Side-chain changes in a minibinder against a Sphingomonadaceae regulator

The surface that the binder covered on its target, a regulator from Sphingomonadaceae, ran from an arginine-rich helix across neighbouring loops of mixed polar and nonpolar character. The binder, a 90-residue miniprotein, lay against it with its second and third helices.

Target sequence: MNTHIVADPAPHPVITLVDDDPGVRRSVQLLLRSRGYDVRSYASSTAMLADAHVLDAACLVTDYLMPELDGIAVLDALRERGWKGPAILVSAYCSPRLLERAQRQGFASVMEKPLREHFLSETVSRLIGNGGRRPVPLP

Starting binder: SEGMRRLVLAEFEEFFVRLRAEMAERRRARGGGPSSPAEKEEDTKVMFKRNQEFLDEFAARNGLSSDERDAYETELNPRFMAVVREVNSQ

Computed backbone of the complex, before any changes:
Amino acid sequence: MNTHIVADPAPHPVITLVDDDPGVRRSVQLLLRSRGYDVRSYASSTAMLADAHVLDAACLVTDYLMPELDGIAVLDALRERGWKGPAILVSAYCSPRLLERAQRQGFASVMEKPLREHFLSETVSRLIGNGGRRPVPLP
Amino acid sequence: SEGMRRLVLAEFEEFFVRLRAEMAERRRARGGGPSSPAEKEEDTKVMFKRNQEFLDEFAARNGLSSDERDAYETELNPRFMAVVREVNSQ
Repeated sequence: MNTHIVADPAPHPVITLVDDDPGVRRSVQLLLRSRGYDVRSYASSTAMLADAHVLDAACLVTDYLMPELDGIAVLDALRERGWKGPAILVSAYCSPRLLERAQRQGFASVMEKPLREHFLSETVSRLIGNGGRRPVPLP
Repeated sequence: SEGMRRLVLAEFEEFFVRLRAEMAERRRARGGGPSSPAEKEEDTKVMFKRNQEFLDEFAARNGLSSDERDAYETELNPRFMAVVREVNSQ
């Protein structure tokens, strides 16, 4: 058997992004695509949860305050469906209480808007490489 | 309890009245015109901070556990979100 044959490269990891701000969606999508990720972005938690492909995501990046389901409820819904990937919560304001809640509910990181591009991309890369088991400190 | 739930709703509606008034004052202090995107971002941070402070103070005053406080926050988030959108539409 020829052991020099390498299987076709794995698909790009897919990041699920939920945020109702189209500027945030565009800027994050451009950033993460430049780092070798595919991005599926959604304007609402309802639209995201209706897509069966979200269970294939390598990482979730979700806004906290959303009209129908907030970002914590979104992660709970995905966990109930068997999704085990790392999740990042994004908020306009990161109080100590929100950080505590998010960590308890299984978020690996919490980030305050406006998002810092290097921190976001590095965090996503580390979480996907680590399996997303441990939260990281807010910078 | 049904009585605590009524108290929560009444006190949060009073808080939302005060929050709107604070944001209107902030706009007036800036000259009263439409808020810029940066000003809306700052106002949003203030509103989120005030909401967290009020939840913490309400919970402490009424002897709520951490879980009870978080449950009420979750229940009230859609109403708070409506206030944020209303303020930022001005």

All structures and changes in binding here were computed, by a model rating predicted interfaces, and none was measured. Each round made one substitution in the template, meaning the best design so far, and was compared with it. Substituted positions always belong to the binder.

1. E to I at position 73, in the third helix, ranked far lower than the start. The glutamate had made a hydrogen bond to target Y64 and a salt bridge with target R101. Isoleucine can form neither, which probably explains why the variant could not be placed reliably on the target.

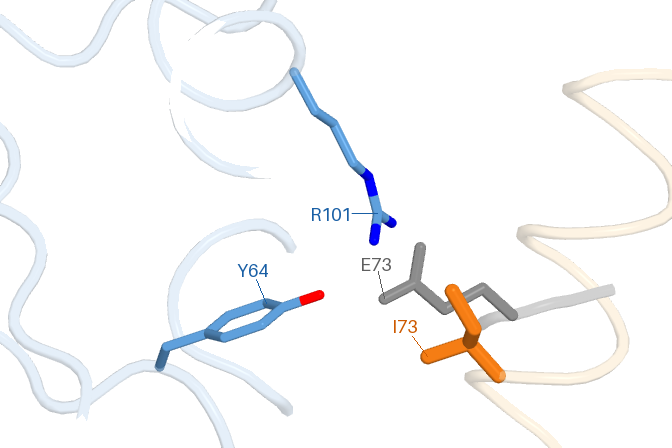
E to I at position 73, with the old side chain in gray, the new one in orange, and target Y64 and R101 in blue. The close-ups each come from a single predicted structure, whose polar contacts are dashed; the text counts only contacts that most of the models share.

2. With E to K at position 73, predicted affinity was again far lower. No trustworthy complex emerged. Lysine would bring a positive charge toward target R101, so both substitutions suggested that the acid mattered here.

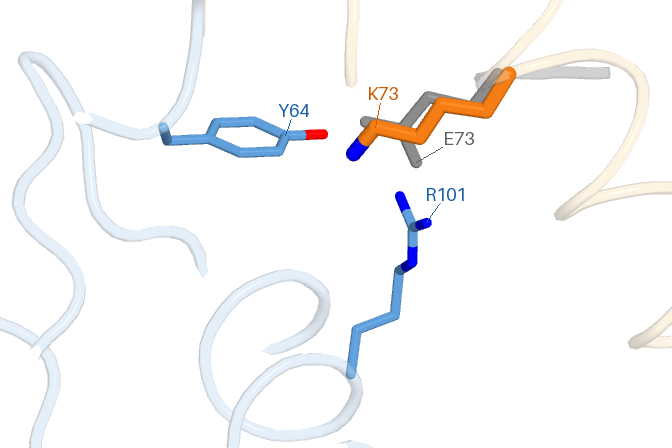
E to K at position 73, laid onto the earlier design's pose beside target Y64 and R101.

3. R to Y at position 69, also in the third helix, ranked higher and became the template. The arginine had rested against target R97, positive charge beside positive charge. Tyrosine kept the contact, presumably without the repulsion. Farther away, binder K45 gained a salt bridge with target E112.

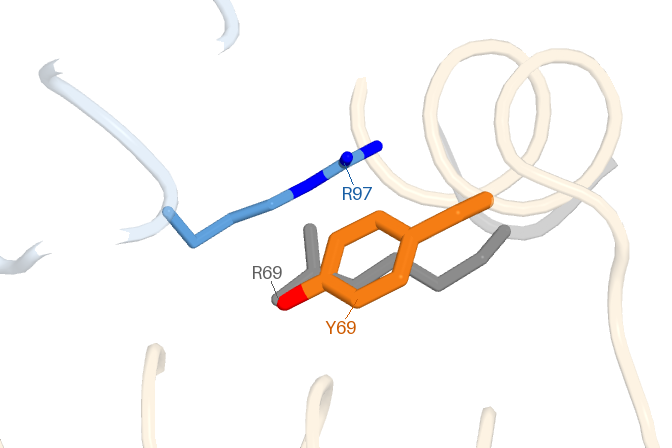
R to Y at position 69, next to target R97.

4. K to M at position 49, in the second helix, left the ranking about level, and lysine stayed. Both side chains lay against target Y93, a contact that seemed to depend on the carbon chain more than on the charge.

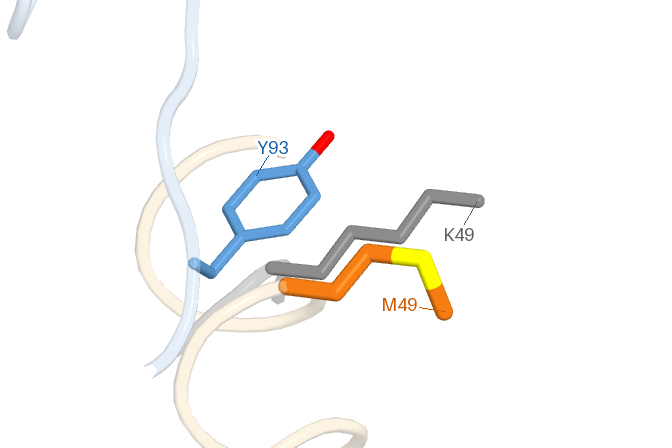
K to M at position 49, with target Y93.

5. D to Q at position 70, in the third helix, gave a much lower predicted affinity. The aspartate had formed salt bridges with target R97, R101 and R104. Neutral glutamine cannot balance that cluster of charge, a likely reason why the binder's placement became uncertain.

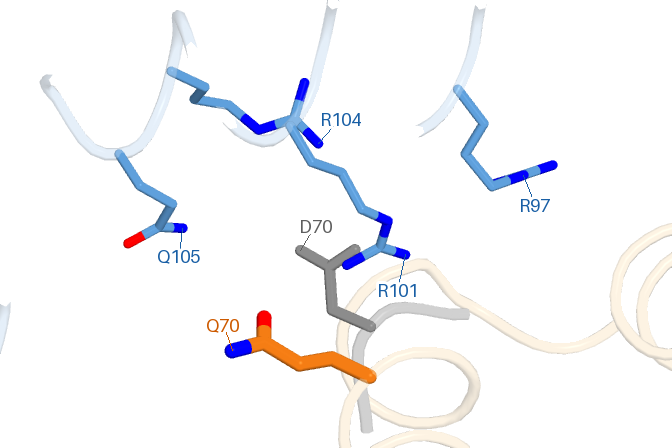
D to Q at position 70, among target R97, R101, R104 and Q105.

6. Predicted affinity was higher after F to Q at position 48, in the second helix, and this substitution was carried forward. Phenylalanine had leaned on target L65 and A92. Glutamine kept those contacts, reached target Y93 and hydrogen-bonded to target S91, which may have suited this partly polar site better. Elsewhere, binder E73 gained a salt bridge with target R97 and binder M81 met target M66, while binder S66 lost its hydrogen bonding to target R97.

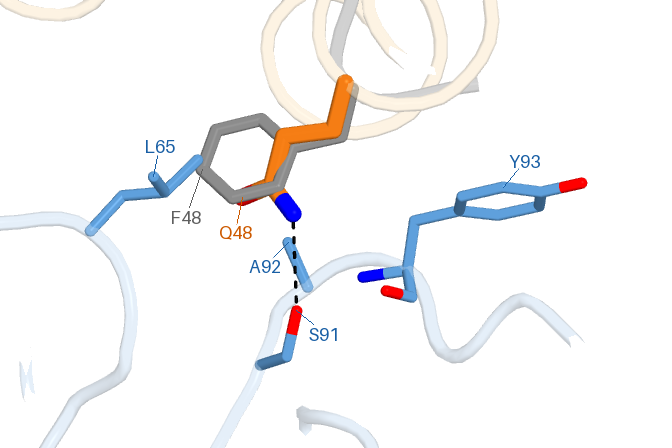
F to Q at position 48, with target L65, S91, A92 and Y93.

7. F to V at position 80, in the third helix, ranked about the same and was not kept. The ring had sat against target L65, which valine only grazed. Binder Q48 gained a hydrogen bond to the backbone of target A92 and binder E73 lost its bridge to target R97, so gains and losses may have cancelled.

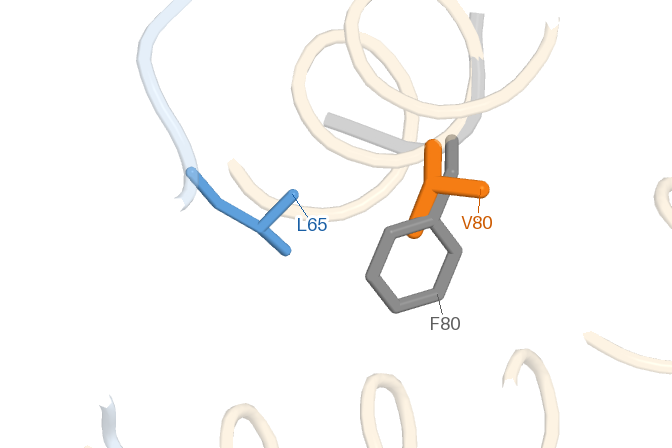
F to V at position 80, beside target L65.

8. D to T at position 70 ranked far lower. In place of the aspartate's salt bridges, threonine offered only a glancing contact with target R101. Binder E73, T74 and N77 also lost contacts with target R97, R101 and L65, respectively. As with glutamine, the missing negative charge was the likely cause.

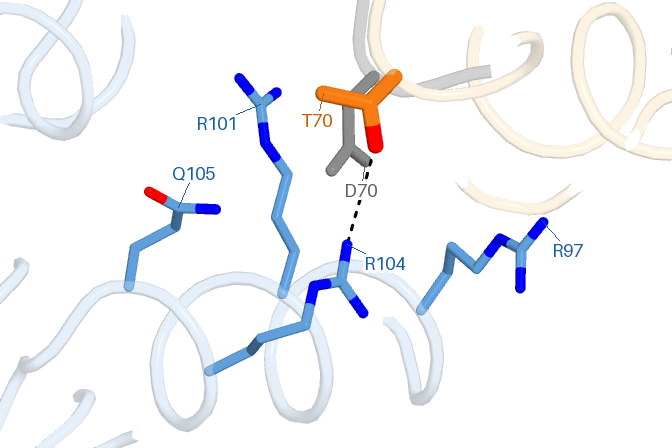
D to T at position 70, facing target R97, R101, R104 and Q105.

9. K to Q at position 49 left predicted affinity essentially unchanged, so the template stood. Glutamine lay against target Y93 as lysine and methionine had. The bridge from binder E73 to target R97 disappeared at no evident cost.

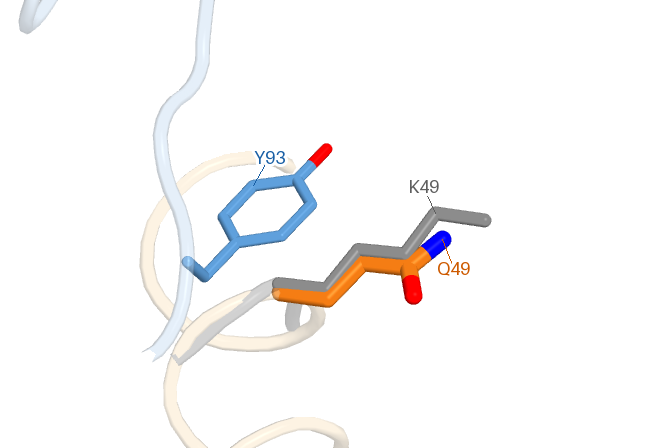
K to Q at position 49, next to target Y93.

10. The variant with P to Y at position 78, in the third helix, ranked much lower. Proline had only brushed target P67 and E68, and tyrosine yielded no dependable binding arrangement. The ring may have lacked room, or proline may have shaped the helix, but the contacts did not settle the matter.

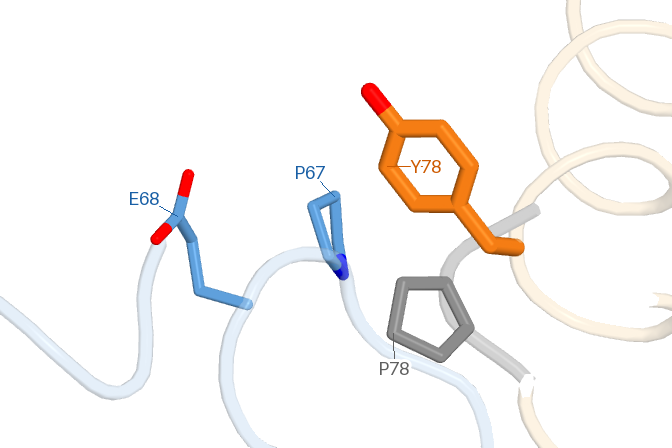
P to Y at position 78, near target P67 and E68.

11. K to E at position 45, in the second helix, lowered predicted affinity. Lysine had touched target A92 and paired with target E112. The substitution set acid beside acid, probably turning attraction into repulsion. Binder Q52 also shifted its packing from target S95 and R97 to target Y93.

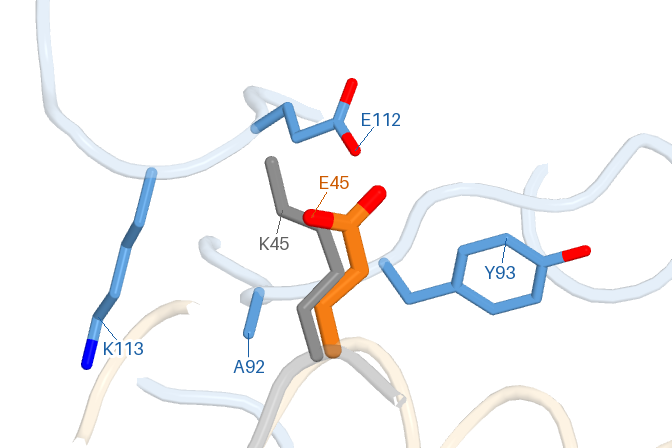
K to E at position 45, with target A92, Y93, E112 and K113.

12. M to H at position 81, in the third helix, ranked far higher and gave the next template. Histidine preserved methionine's packing against target L65, M66 and P67 and added a hydrogen bond to target D20. That bond plausibly drove the gain, which came even though binder E73 lost its bridge to target R97 and binder R85 its contact with target P67.

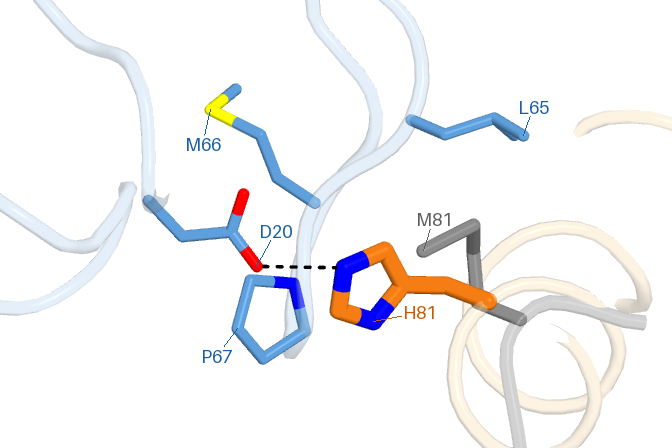
M to H at position 81, with target D20, L65, M66 and P67.

13. Predicted affinity was far lower with N to Y at position 77, in the third helix. Asparagine had hydrogen-bonded to target Y64 and to the target's own D70. Tyrosine still lay against target L65 and D70 but bonded instead to the backbone of target Y64 and M66. Its bulk may have unsettled the fit: although binder E73 regained its bridge to target R97, binder Q48 lost a hydrogen bond to the backbone of target Y93, and binder D70 lost its packing and backbone hydrogen bond with target R101.

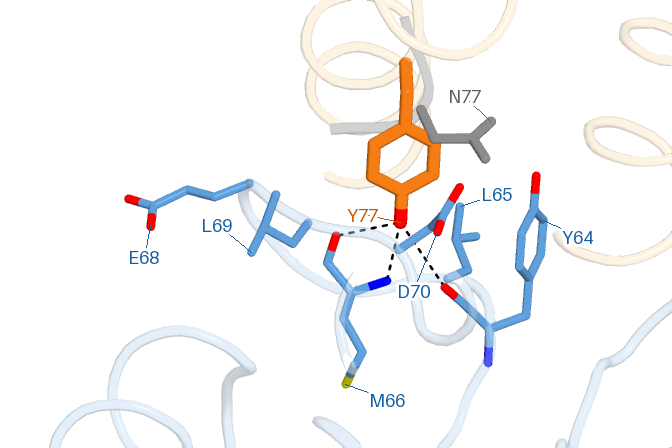
N to Y at position 77, among target Y64, L65, M66 and D70.

14. F to L at position 80 made no real difference to the ranking, and phenylalanine remained. Leucine covered target L65 as the ring had. Together with valine, it suggested that aromatic character was dispensable here.

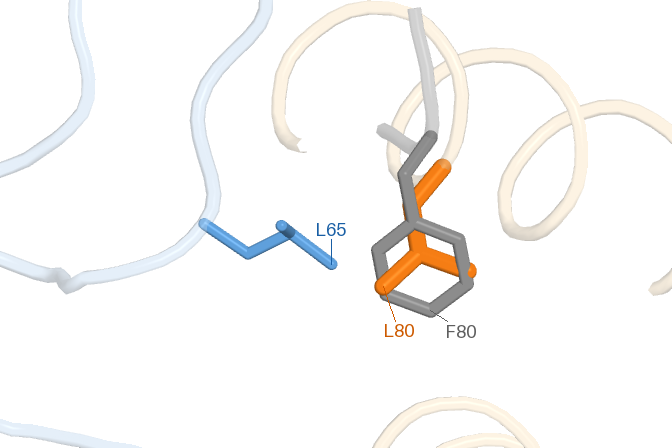
F to L at position 80, beside target L65.

15. E to L at position 41, in the second helix, ranked higher and joined the template. Glutamate had scarcely reached target K113 and P114. Leucine settled against both and against target A92, which binder K45 now touched too. A nonpolar side chain apparently suited this patch of alanine, proline and lysine's carbon chain.

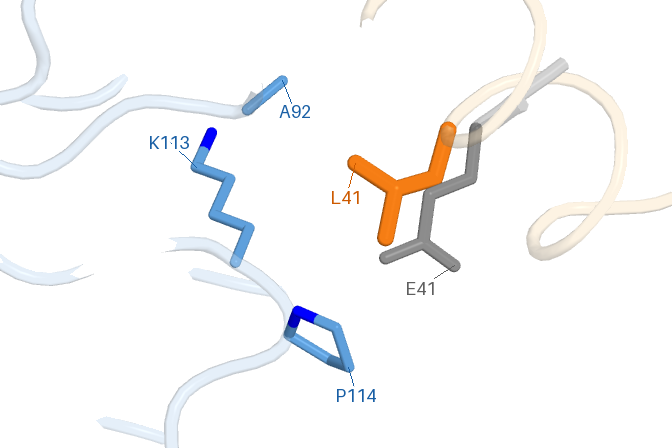
E to L at position 41, with target A92, K113 and P114.

16. For Q to Y at position 48, predicted affinity was lower. Tyrosine contacted target L65, A92 and Y93 but gave up the hydrogen bond to target S91. Binder L41 also came away from target A92, K113 and P114, perhaps because the large ring shifted the helix.

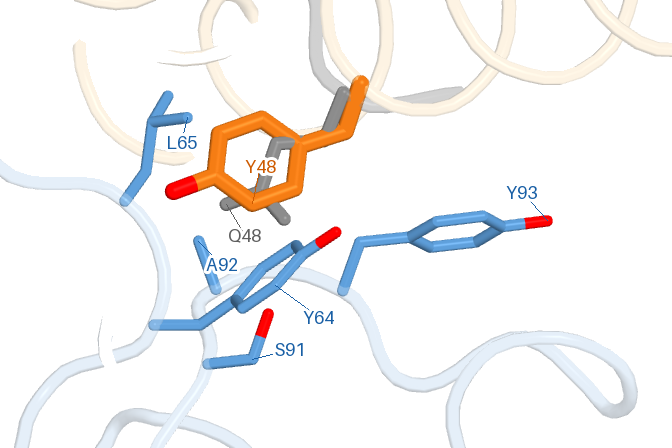
Q to Y at position 48, with target Y64, L65, S91, A92 and Y93.

17. Q to V at position 48 also ranked lower. Valine kept the contact with target Y93 but lost target L65 and the bond to target S91. It was probably too short to make up for the missing polar group through packing.

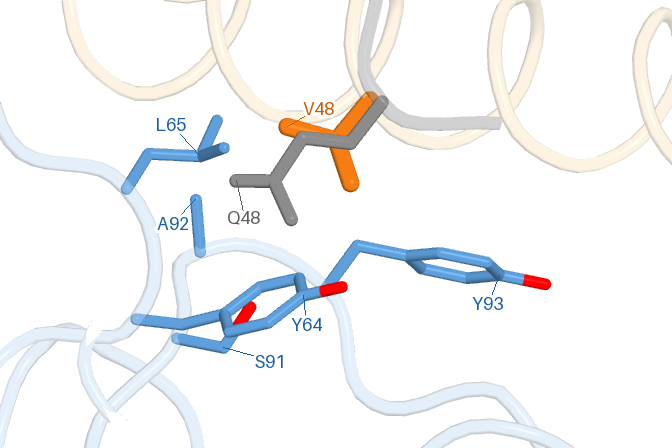
Q to V at position 48, near target Y64, L65, S91, A92 and Y93.

18. Q to M at position 48 ranked about level with the template, which kept its glutamine. Methionine lost target L65 and the bond to target S91, yet nestled against target Y64, A92 and Y93. The hydrogen bond therefore seemed replaceable by a flexible side chain of similar length that packed well.

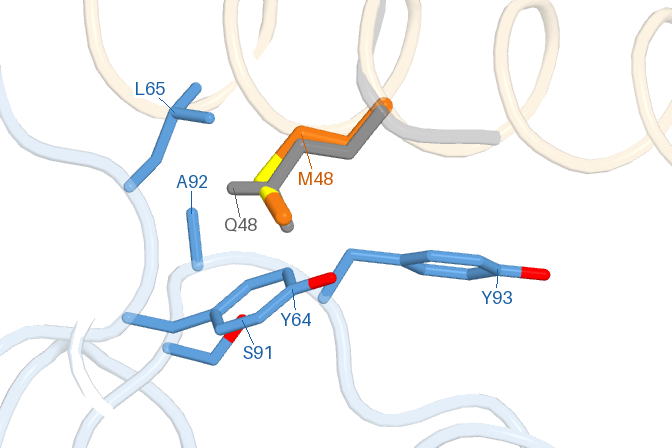
Q to M at position 48, among target Y64, L65, S91, A92 and Y93.

19. T to K at position 74, in the third helix, brought predicted affinity lower. Threonine had hydrogen-bonded to target R101, whereas lysine found no lasting partner, possibly repelled by that arginine. Binder D70 lost its packing and backbone hydrogen bond with the same arginine, and a new contact between binder V84 and target L65 did not compensate.

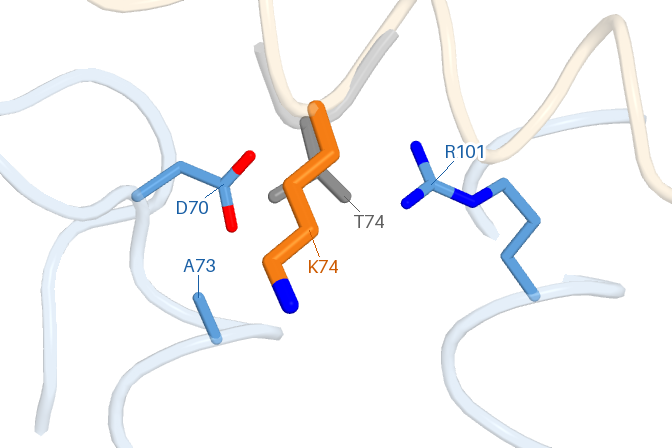
T to K at position 74, with target D70, A73 and R101.

The best design was the template from round 15, which combined R to Y at position 69, F to Q at position 48, M to H at position 81 and E to L at position 41. It ranked far higher than the start, and its interface was predicted with confidence.

Final binder: SEGMRRLVLAEFEEFFVRLRAEMAERRRARGGGPSSPAEKLEDTKVMQKRNQEFLDEFAARNGLSSDEYDAYETELNPRFHAVVREVNSQ

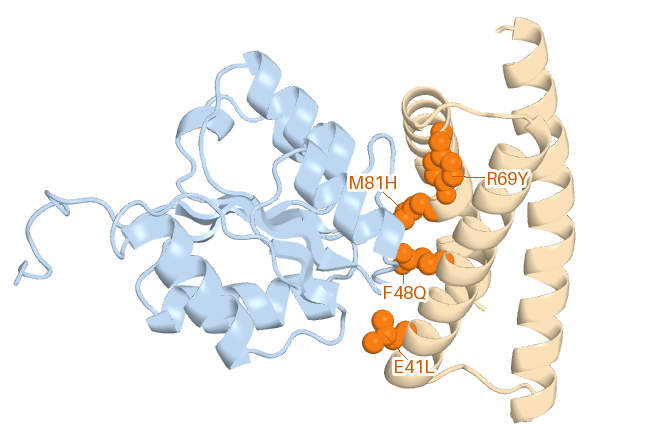
The whole final complex, with the target in pale blue, the binder in pale orange and the side chains that differ from the start as orange spheres.

Opposite the target's arginine-rich helix, the predictions favored acids at binder positions 70 and 73, an uncharged tyrosine at 69 and a small hydrogen-bonding threonine at 74. Against the loop around target L65, they favored a compact asparagine at binder position 77, proline at 78 and a histidine at 81 that both packed and reached target D20. Along the binder's second helix, they preferred a nonpolar leucine at 41, a positive lysine at 45 and a slender, flexible glutamine or methionine at 48. Binder position 49 tolerated the long side chains tried, and 80 the smaller nonpolar ones. The changes to avoid, by these predictions, were removing the acids at binder positions 70 and 73, placing like charges near the target's arginines or its E112, putting a bulky ring at binder position 48, 77 or 78, and shortening the side chain at 48.